The target is an Omp19 domain-containing protein (alkaline proteinase inhibitor family) from Hyphomicrobiales: MSVARLLRTCFIQAPLIPFAMLAALSAEPAGADEPLAKVIADGKPWEMFVVKRRASNILVFRPDGGGTISDGLASIHPTWRAVPGGICVRPKPGDAERCLDLARTKDGIAASQNGRTVWVLKR
The binder is a nanobody, numbered straight along the chain shown, and it started as: QVQLQESGGGLVQAGGSLRLSCAASGSISNVSMVGWYRQAPGKQRELVAHSGINGSTYYADSVKGRFTISRDNAKNTVYLQMNSLKPEDTAVYYCNAIFANRGGTVTTYWGQGTQVTVSS

The predicted pose of the binder on its target:
Amino acid sequence: MSVARLLRTCFIQAPLIPFAMLAALSAEPAGADEPLAKVIADGKPWEMFVVKRRASNILVFRPDGGGTISDGLASIHPTWRAVPGGICVRPKPGDAERCLDLARTKDGIAASQNGRTVWVLKR
Amino acid sequence: QVQLQESGGGLVQAGGSLRLSCAASGSISNVSMVGWYRQAPGKQRELVAHSGINGSTYYADSVKGRFTISRDNAKNTVYLQMNSLKPEDTAVYYCNAIFANRGGTVTTYWGQGTQVTVSS
Repeated sequence: MSVARLLRTCFIQAPLIPFAMLAALSAEPAGADEPLAKVIADGKPWEMFVVKRRASNILVFRPDGGGTISDGLASIHPTWRAVPGGICVRPKPGDAERCLDLARTKDGIAASQNGRTVWVLKR
Repeated sequence: QVQLQESGGGLVQAGGSLRLSCAASGSISNVSMVGWYRQAPGKQRELVAHSGINGSTYYADSVKGRFTISRDNAKNTVYLQMNSLKPEDTAVYYCNAIFANRGGTVTTYWGQGTQVTVSS
């Protein structure tokens, strides 16, 4: 399975999440000291654990708004931008942006959509 | 630049074990991820196992509980211990290593592969 298919599945395919609405109240906002998108985008690698697939990619986001995500078979070169409380990611040129809420957790930085964690960045 | 070379493949009977090695020509202590992949005739190359930045491991469902990835940074070597082998494990096995340099460029290095054949 190609990286492009896996990565699109990880960003787009969310399971049905009936309780996600209330989880937003428990999420810690990004914005205490430094936006988490900028913390993520320091040009150094993160282990990107994809919750639904129970597998990891390597994620690098750079300060210039570019990045690389690799599963070891192939790579894609997304762009990203910081937004209040989160990050918006365009996986490939021509793709729609996907915007995720970011929160610090014990295990790293969680990225969620509709209150459901879709990936966790670990370092 | 890193060069990777797999070894340890061969012919083995079902139920047997093999240990694959992947020797790197340079240090792997700064590698972001190392992994084992396989490709059977007529099939696409698939992930078998990864070992991530902090030593976390991930396995394909088809090998979970039977295969173990490990690495020895002092020897610049990645291993795949394969136990309870089945004919469907027959494939060419490849290792790779993913580096991210200080500029944020991600580079992937591949080995040339080693054949594993499991007879029934």

The site is a patch of β-strand edged by loops. Its strand residues include Trp46, Glu47, Phe49, Arg54, Ser56, Asn57, Ile58, Val60, Arg62, Thr68 and Lys122, while Pro45, Asp71, Gly72, Leu73 and Arg123 lie in loops. It is a mixed surface, with Ile58 and Val60 greasy, Glu47 negative, and Arg54, Arg62, Lys122 and Arg123 positive.

All three CDRs of the starting nanobody touched it. In CDR1, Ser32 and Met33 sat against Ile58. In CDR2, Ile53 covered Pro45 and Trp46, Asn54 hydrogen-bonded to the backbone of Arg123, and both Ser56 and Tyr58 hydrogen-bonded to Glu47. In CDR3, Asn96 held the backbone of Gly72, Ile98 and Ala100 made small nonpolar contacts, and Val106 lay on Val60 and Thr68. Framework residues Tyr37 and Trp110 covered Leu73. Nobody measured anything here: the structures and the effects of every edit alike are computer predictions.

The first candidate carried M33Q, in CDR1, and it underperformed the parent in silico. Met33 had packed on the target's Ser56 and Ile58. Gln33 kept only the Ile58 contact, and Ile98 of the binder let go of Ile58 as well. A likely reason is polarity: glutamine is about as long as methionine but gains less from lying against a greasy residue such as isoleucine. The parent stayed as it was.

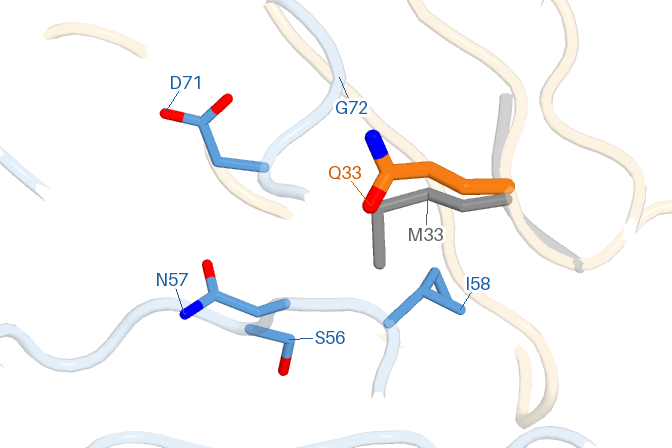
M33Q in close-up, with the old side chain in gray, the new one in orange and target residues Ser56, Asn57, Ile58, Asp71 and Gly72 in blue. Throughout, dashed lines are the polar contacts of just the one model drawn; the text goes by what most predictions agree on, which may be fewer bonds.

The next candidate paired S32T in CDR1 with T108S in CDR3. The pair was computed to be unfavorable, so neither edit was kept. Thr32 touched the same two target residues as Ser32 had, Pro45 and Ile58. Position 108 changed more: Thr108 had made only marginal contact with Ser70 and Gly72, whereas Ser108 hydrogen-bonded to the backbone of Gly72. Asn96, however, lost its own hydrogen bond to that same backbone. One plausible reading is that a polar contact was moved rather than added, though the two edits were never separated.

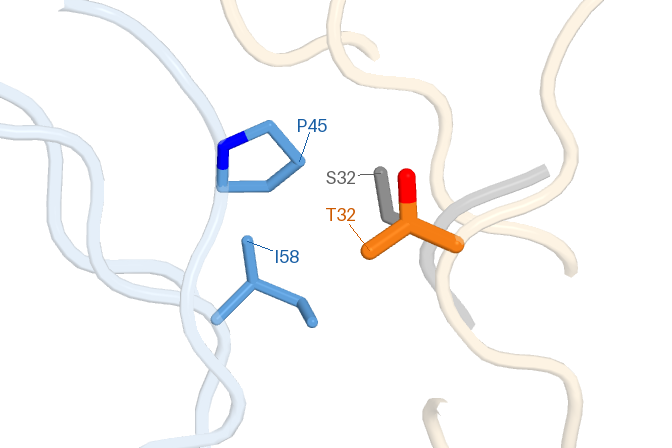
S32T in close-up, shown with target residues Pro45 and Ile58.

H50F replaced a CDR2 histidine that sat near the target's Ser56 and Asp71 without making much of either. The edit was strongly disfavored by the calculation, and the parent was retained. Phe50 could not be placed reliably against the target, so there are no new contacts to read. Phenylalanine is larger and fully nonpolar, and it was probably a poor match for a spot lined by a serine and an aspartate.

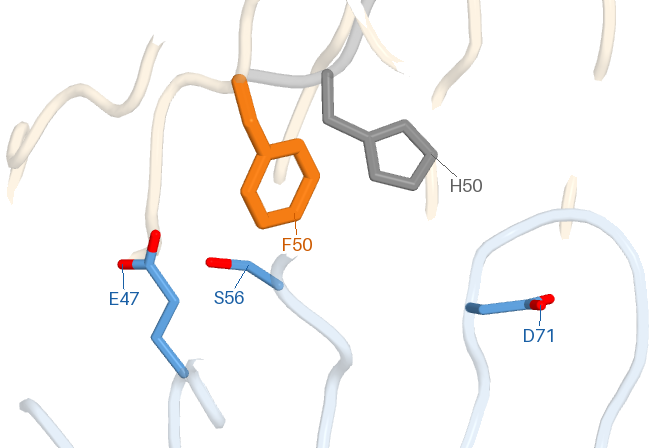
H50F in close-up, with target residues Glu47, Ser56 and Asp71.

N54D came next, also in CDR2, and predicted affinity decreased by a large margin. The parent's Asn54 hydrogen-bonded to the backbone of Arg123 on the target, and the model gave no trustworthy position for Asp54. The two side chains are nearly the same size, so the change is mostly one of charge. That alone doesn't settle the matter, because the target has Lys122 and Arg123 nearby, which should welcome a negative charge, but also Glu47, which should not. The safe statement is that the neutral amide was preferred, and the parent kept it.

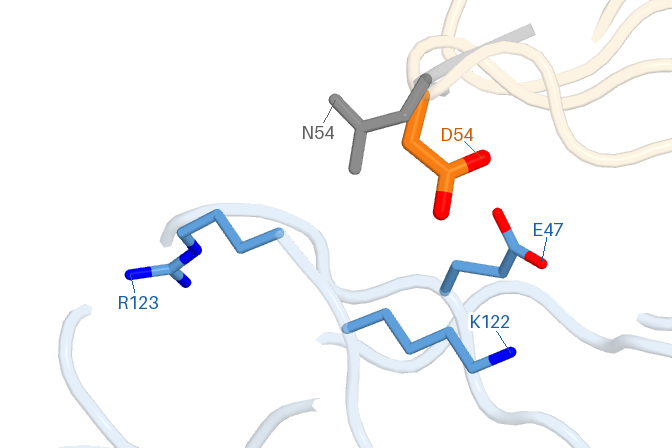
N54D laid onto the earlier design's pose, with target residues Glu47, Lys122 and Arg123.

Y58P altered the busiest CDR2 residue. This candidate was expected to hurt, and it was not carried forward. Tyr58 had hydrogen-bonded to Glu47 and spread over Phe49, Arg54, Ala55 and Ser56 of the target. Pro58 had no dependable placement there. Proline is small and has no polar group on its side chain, so it could replace neither the hydrogen bond nor the broad aromatic contact.

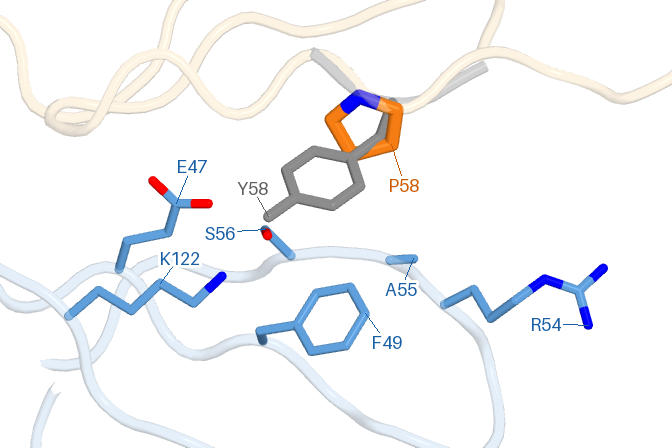
Y58P in close-up, with target residues Glu47, Phe49, Arg54, Ala55, Ser56 and Lys122.

The following candidate changed two positions at once, M33K in CDR1 and Y58N in CDR2. Together they underperformed in silico, and by a wide margin. The parent's Met33 had packed on Ser56 and Ile58, while its Tyr58 covered the stretch from Glu47 to Ser56. Neither Lys33 nor Asn58 was positioned with any confidence. A charged lysine is an awkward replacement for methionine beside Ile58, and asparagine is much shorter than tyrosine, so either could have contributed. How the damage divides between them is unknown. Both edits were dropped.

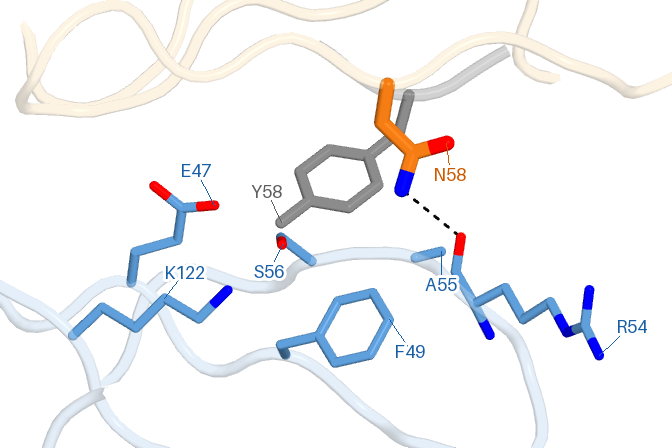
Y58N in close-up, with target residues Glu47, Phe49, Arg54, Ala55, Ser56 and Lys122.

M33H returned to position 33 alone. It was heavily disfavored by the calculation, leaving the parent unchanged. Once again the methionine contacts with the target's Ser56 and Ile58 had no reliably modelled replacement. Histidine is more polar than methionine and its ring is stiffer, which may make it harder to settle against Ile58.

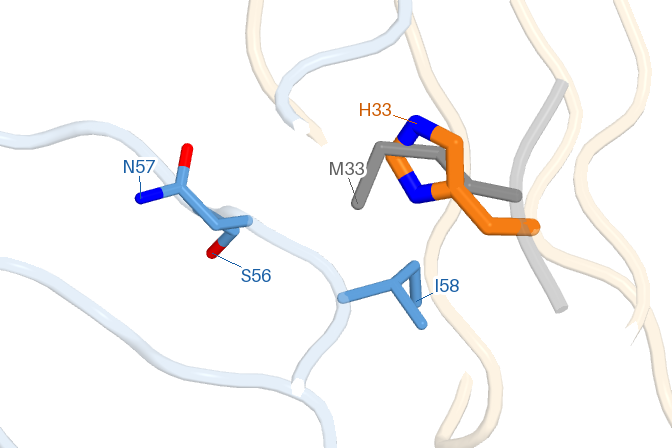
M33H in close-up, with target residues Ser56, Asn57 and Ile58.

S56N, in CDR2, made essentially no difference to the prediction, and the parent was kept. The binder's Ser56 had hydrogen-bonded to the target's Glu47. Asn56 only grazed Glu47 and Lys122. Losing a hydrogen bond without a penalty suggests that this one was worth little, perhaps because Tyr58 was also hydrogen-bonding to Glu47.

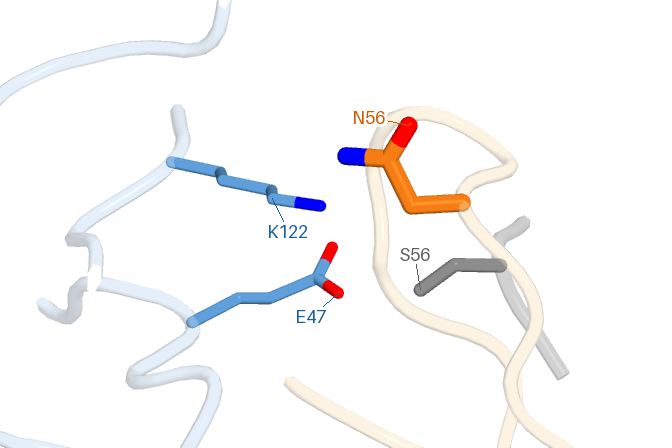
S56N in close-up, with target residues Glu47 and Lys122.

G104A added a single methyl group in CDR3, and the candidate was predicted to bind less well than the parent, which therefore stood. Gly104 had only skimmed Gly43, Val60 and Arg62. Ala104 packed properly on Val60 and Arg62, which looks like a gain until the neighbors are checked: Val106 lost its contact with Val60, and Ser32 lost Pro45. Even a small side chain at 104 seems to have taken space that other residues were using.

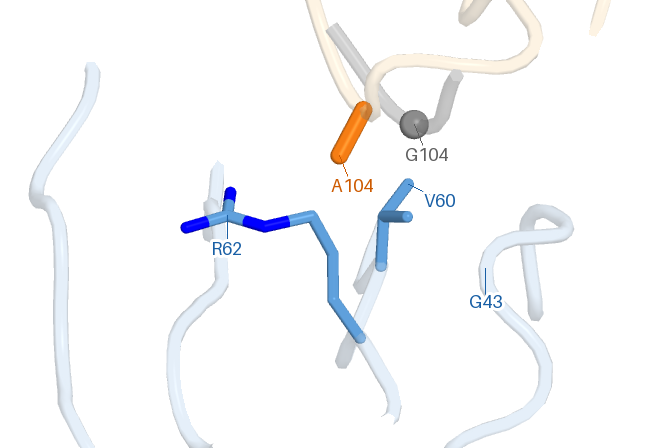
G104A in close-up, with target residues Gly43, Val60 and Arg62.

G52I also swapped a glycine for something larger, this time in CDR2. It was computed to be strongly favorable and became the new parent. Gly52 had hardly met Glu47, whereas Ile52 packed on Glu47, Ser56 and Ile58 of the target. The backbone of the binder's Ser56 also gained a hydrogen bond to Glu47. There were costs: Ser32 left Pro45, Ile98 left Ile58, and Tyr37 lost its hydrogen bond to the backbone of Asp71. The likeliest explanation is that a branched, greasy side chain now covered Ile58 from a position that had offered almost nothing.

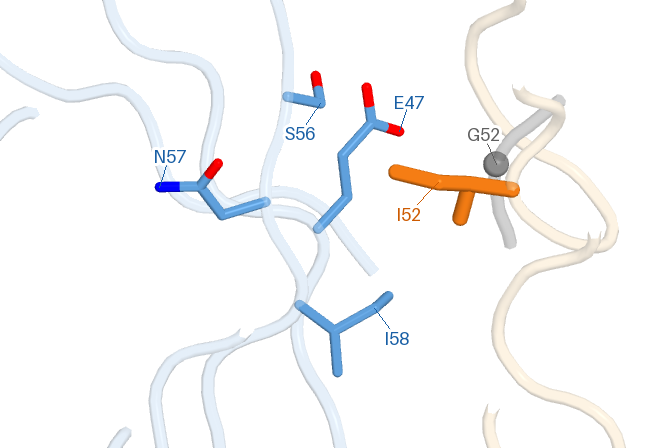
G52I in close-up, with target residues Glu47, Ser56, Asn57 and Ile58.

With Ile52 in place, the next candidate combined M33Q with V106L in CDR3. The pair outperformed the parent in silico, a plain gain, and both edits were carried forward. Met33 had been packing on Asn57 and Ile58, and Gln33 held on to Ile58 only. Val106 had covered Val60 and Thr68, and Leu106 kept both and reached Ile58 too. Ile53 now packed on Pro45 and Trp46, and Ile98 regained Ile58, while Ser32 dropped Ile58 and the backbone hydrogen bond from Ser56 to Glu47 disappeared. Since M33Q alone had looked unfavorable in the original background, the extra nonpolar reach of leucine is the more natural source of the gain. V106L was never tried by itself, though, and the background had changed, so that remains a guess.

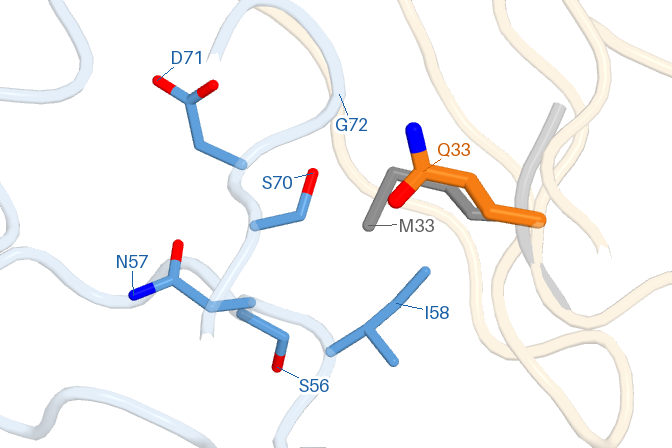
M33Q in close-up, with target residues Ser56, Asn57, Ile58, Ser70, Asp71 and Gly72.

Y58R went back to the busy CDR2 position. It was favored by the calculation by a clear margin, and Arg58 joined the parent. Tyr58 had been hydrogen-bonding to Glu47 and Ser56 and packing on Phe49, Ala55 and Ser56. Arg58 formed a salt bridge with Glu47, kept the hydrogen bond to the target's Ser56 and still lay on Phe49. It also sat close to Lys122, a repulsive pairing of like charges. The simplest inference is that a full charge facing Glu47 was worth more than that repulsion cost. Elsewhere, Tyr37 recovered its hydrogen bond to the backbone of Asp71 and His50 packed on Ser56, while Gln33 lost Ile58.

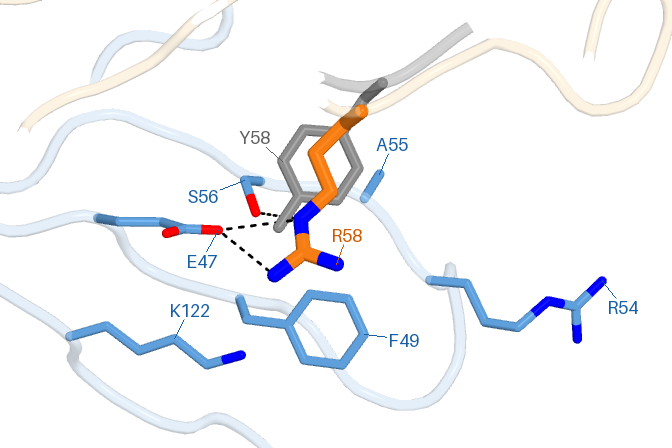
Y58R in close-up, with target residues Glu47, Phe49, Arg54, Ala55, Ser56 and Lys122.

I53K tested a charge at the tip of CDR2. Predicted affinity barely moved, and the parent kept its isoleucine. That is surprising on contacts alone, since Ile53 had touched Pro45, Trp46, Glu47 and Arg123, and Lys53 held none of them steadily. Asn54 exchanged its hydrogen bond to the backbone of Arg123 for one to Glu47, and Ser32 and Gln33 both picked up Ile58. These gains may have offset the loss, but the contacts don't prove it.

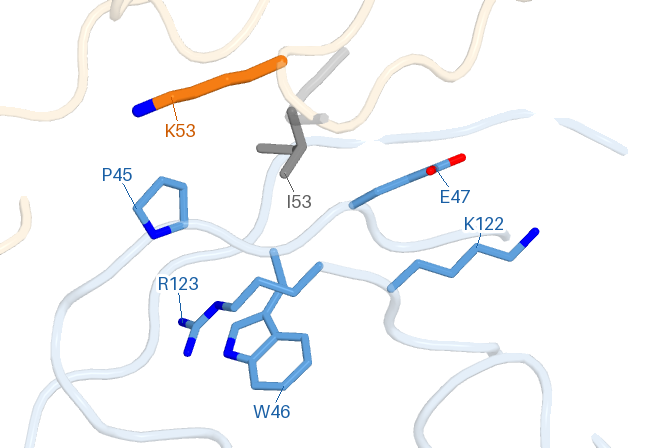
I53K in close-up, with target residues Pro45, Trp46, Glu47, Lys122 and Arg123.

I53L was a gentler edit at the same position, and it too came out level with the parent, which was retained. Leu53 packed on Pro45, Trp46 and Glu47 as Ile53 had, losing only Arg123. Around it, Ser32 gained Pro45 and Leu106 gained Val60, while Ile52 gave up Ile58 and Asn54 no longer packed on Arg123. Isoleucine and leucine are the same size and equally greasy, so a near tie is easy to accept.

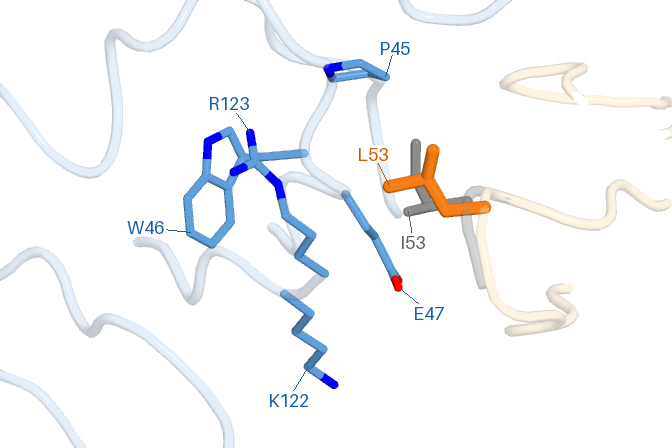
I53L in close-up, with target residues Pro45, Trp46, Glu47, Lys122 and Arg123.

R58K kept the positive charge at 58 but changed the group carrying it. The edit was expected to hurt, and Arg58 stayed in the parent. Arg58 had its salt bridge to Glu47, its hydrogen bond to Ser56 and its contact with Phe49; Lys58 packed only on Ala55. Tyr37 also lost the backbone of Asp71, and His50 lost Ser56. Positive charge by itself was evidently not enough. Arginine's longer side chain and larger polar head probably let it serve several partners at once.

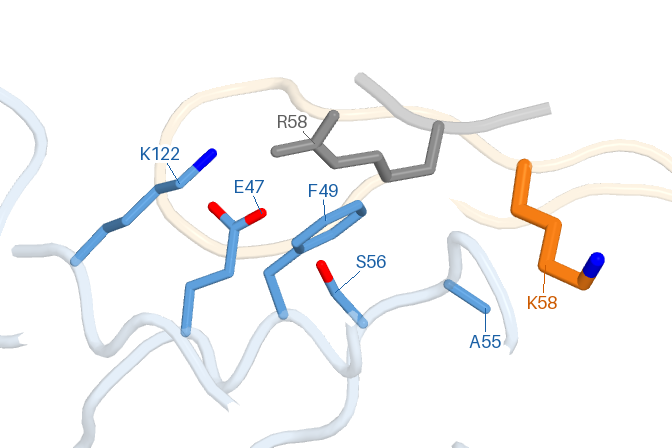
R58K in close-up, with target residues Glu47, Phe49, Ala55, Ser56 and Lys122.

S32A removed a hydroxyl group in CDR1, and the calculation scored it about even with the parent, so serine remained. Ser32 had been only lightly in contact with Pro45 and Ile58, and Ala32 packed on both. Gln33 gained Ile58 while Ile52 lost it. The hydroxyl had no hydrogen bond to the target to lose, which fits the flat result.

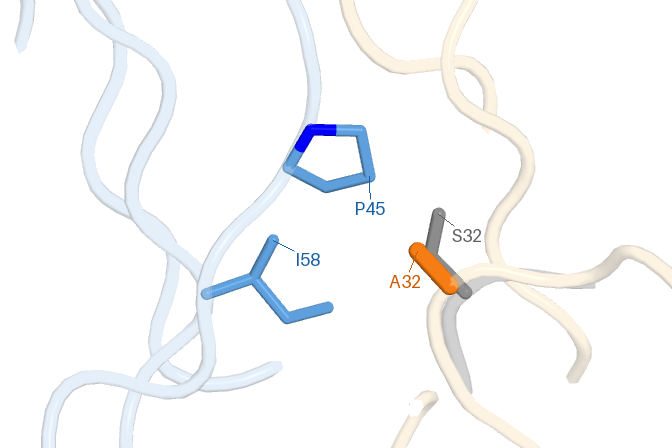
S32A in close-up, with target residues Pro45 and Ile58.

S32L put a much larger nonpolar side chain at the same place. Here predicted affinity decreased sharply, and the edit was discarded. Leu32 did pack on Pro45 and Ile58, just as Ala32 had. The difference lay around it: His50 lost Ser56, Ile53 lost Glu47, and Tyr37 traded its hydrogen bond to the backbone of Asp71 for one to that of Gly72. Asn54 did gain a hydrogen bond to Glu47. Leucine's bulk probably disturbed the neighboring contacts, although the listed losses look modest for so large a drop.

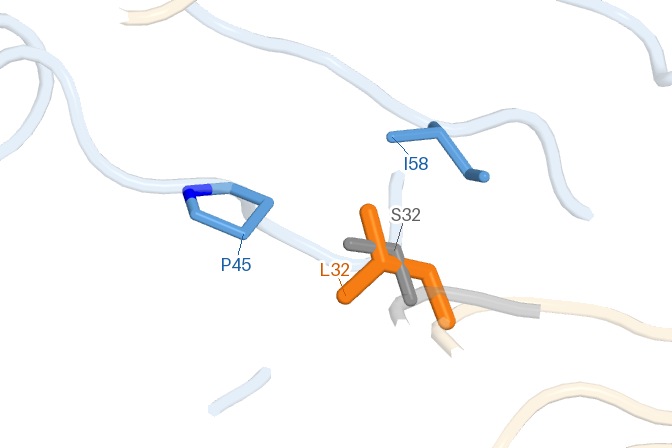
S32L in close-up, with target residues Pro45 and Ile58.

The last candidate joined G104R and T108N, both in CDR3. The combination was computed to be very unfavorable, and the parent survived intact. Gly104 had lightly touched Gly43, Val60, Arg62 and Thr68, and Thr108 had brushed Gly72. Neither Arg104 nor Asn108 could be located with confidence. A large, positively charged side chain near the target's Arg62 is a reasonable suspect, but the two edits weren't tested apart.

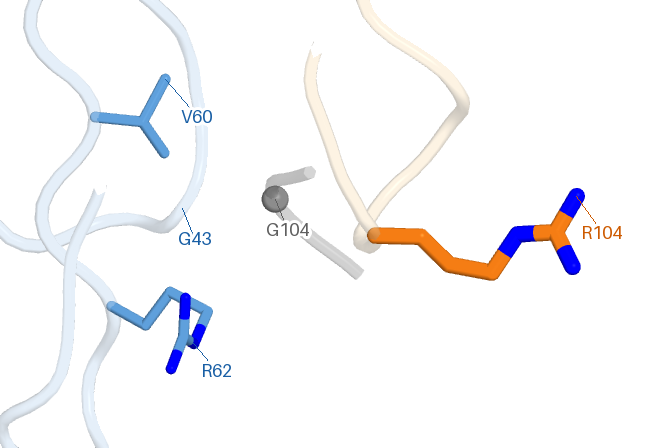
G104R laid onto the earlier design's pose, with target residues Gly43, Val60 and Arg62.

The best design overall was therefore the parent carrying G52I, M33Q, V106L and Y58R, which is predicted to be far better than the starting nanobody: QVQLQESGGGLVQAGGSLRLSCAASGSISNVSQVGWYRQAPGKQRELVAHSIINGSTRYADSVKGRFTISRDNAKNTVYLQMNSLKPEDTAVYYCNAIFANRGGTLTTYWGQGTQVTVSS

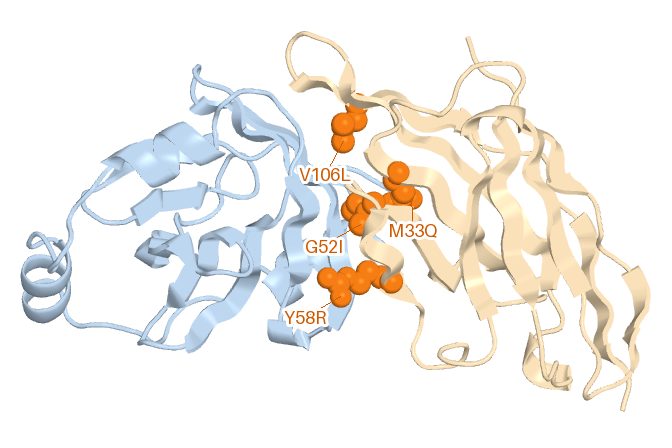
The whole final complex, with the target in pale blue, the binder in pale orange and the side chains that differ from the start as orange spheres.

What the predictions favor on this target is a CDR2 that does most of the work. Position 52 wants a nonpolar side chain with some bulk, since isoleucine over Glu47, Ser56 and Ile58 gave the largest predicted gain. Position 58 faces Glu47 and Phe49 and wants a long side chain that can do several jobs. Arginine was best, tyrosine was serviceable, lysine fell short of arginine, and proline fell short of tyrosine. Asparagine failed there too, but only alongside M33K. Position 54 should stay asparagine rather than aspartate, and histidine at 50 should not become phenylalanine.

Other positions are more forgiving. Isoleucine, leucine and lysine were nearly equal at 53, as were serine and asparagine at 56. Position 32 tolerated serine or alanine, but leucine was too much; threonine was seen only in an unfavorable pair.

Position 106 probably wants a nonpolar side chain that reaches Val60, Thr68 and Ile58. Leucine was accepted there, though only together with M33Q. At 33, methionine beat glutamine and histidine in the starting background, and glutamine is acceptable in the final one. Glycine is the safest choice at 104: alanine there cost predicted affinity, and arginine did badly in a pair.

The broader lesson is to cover Ile58 with nonpolar groups and answer Glu47 with arginine. Avoid adding bulk where it pushes neighbors off the target, and check what the rest of the interface loses before trusting a new contact.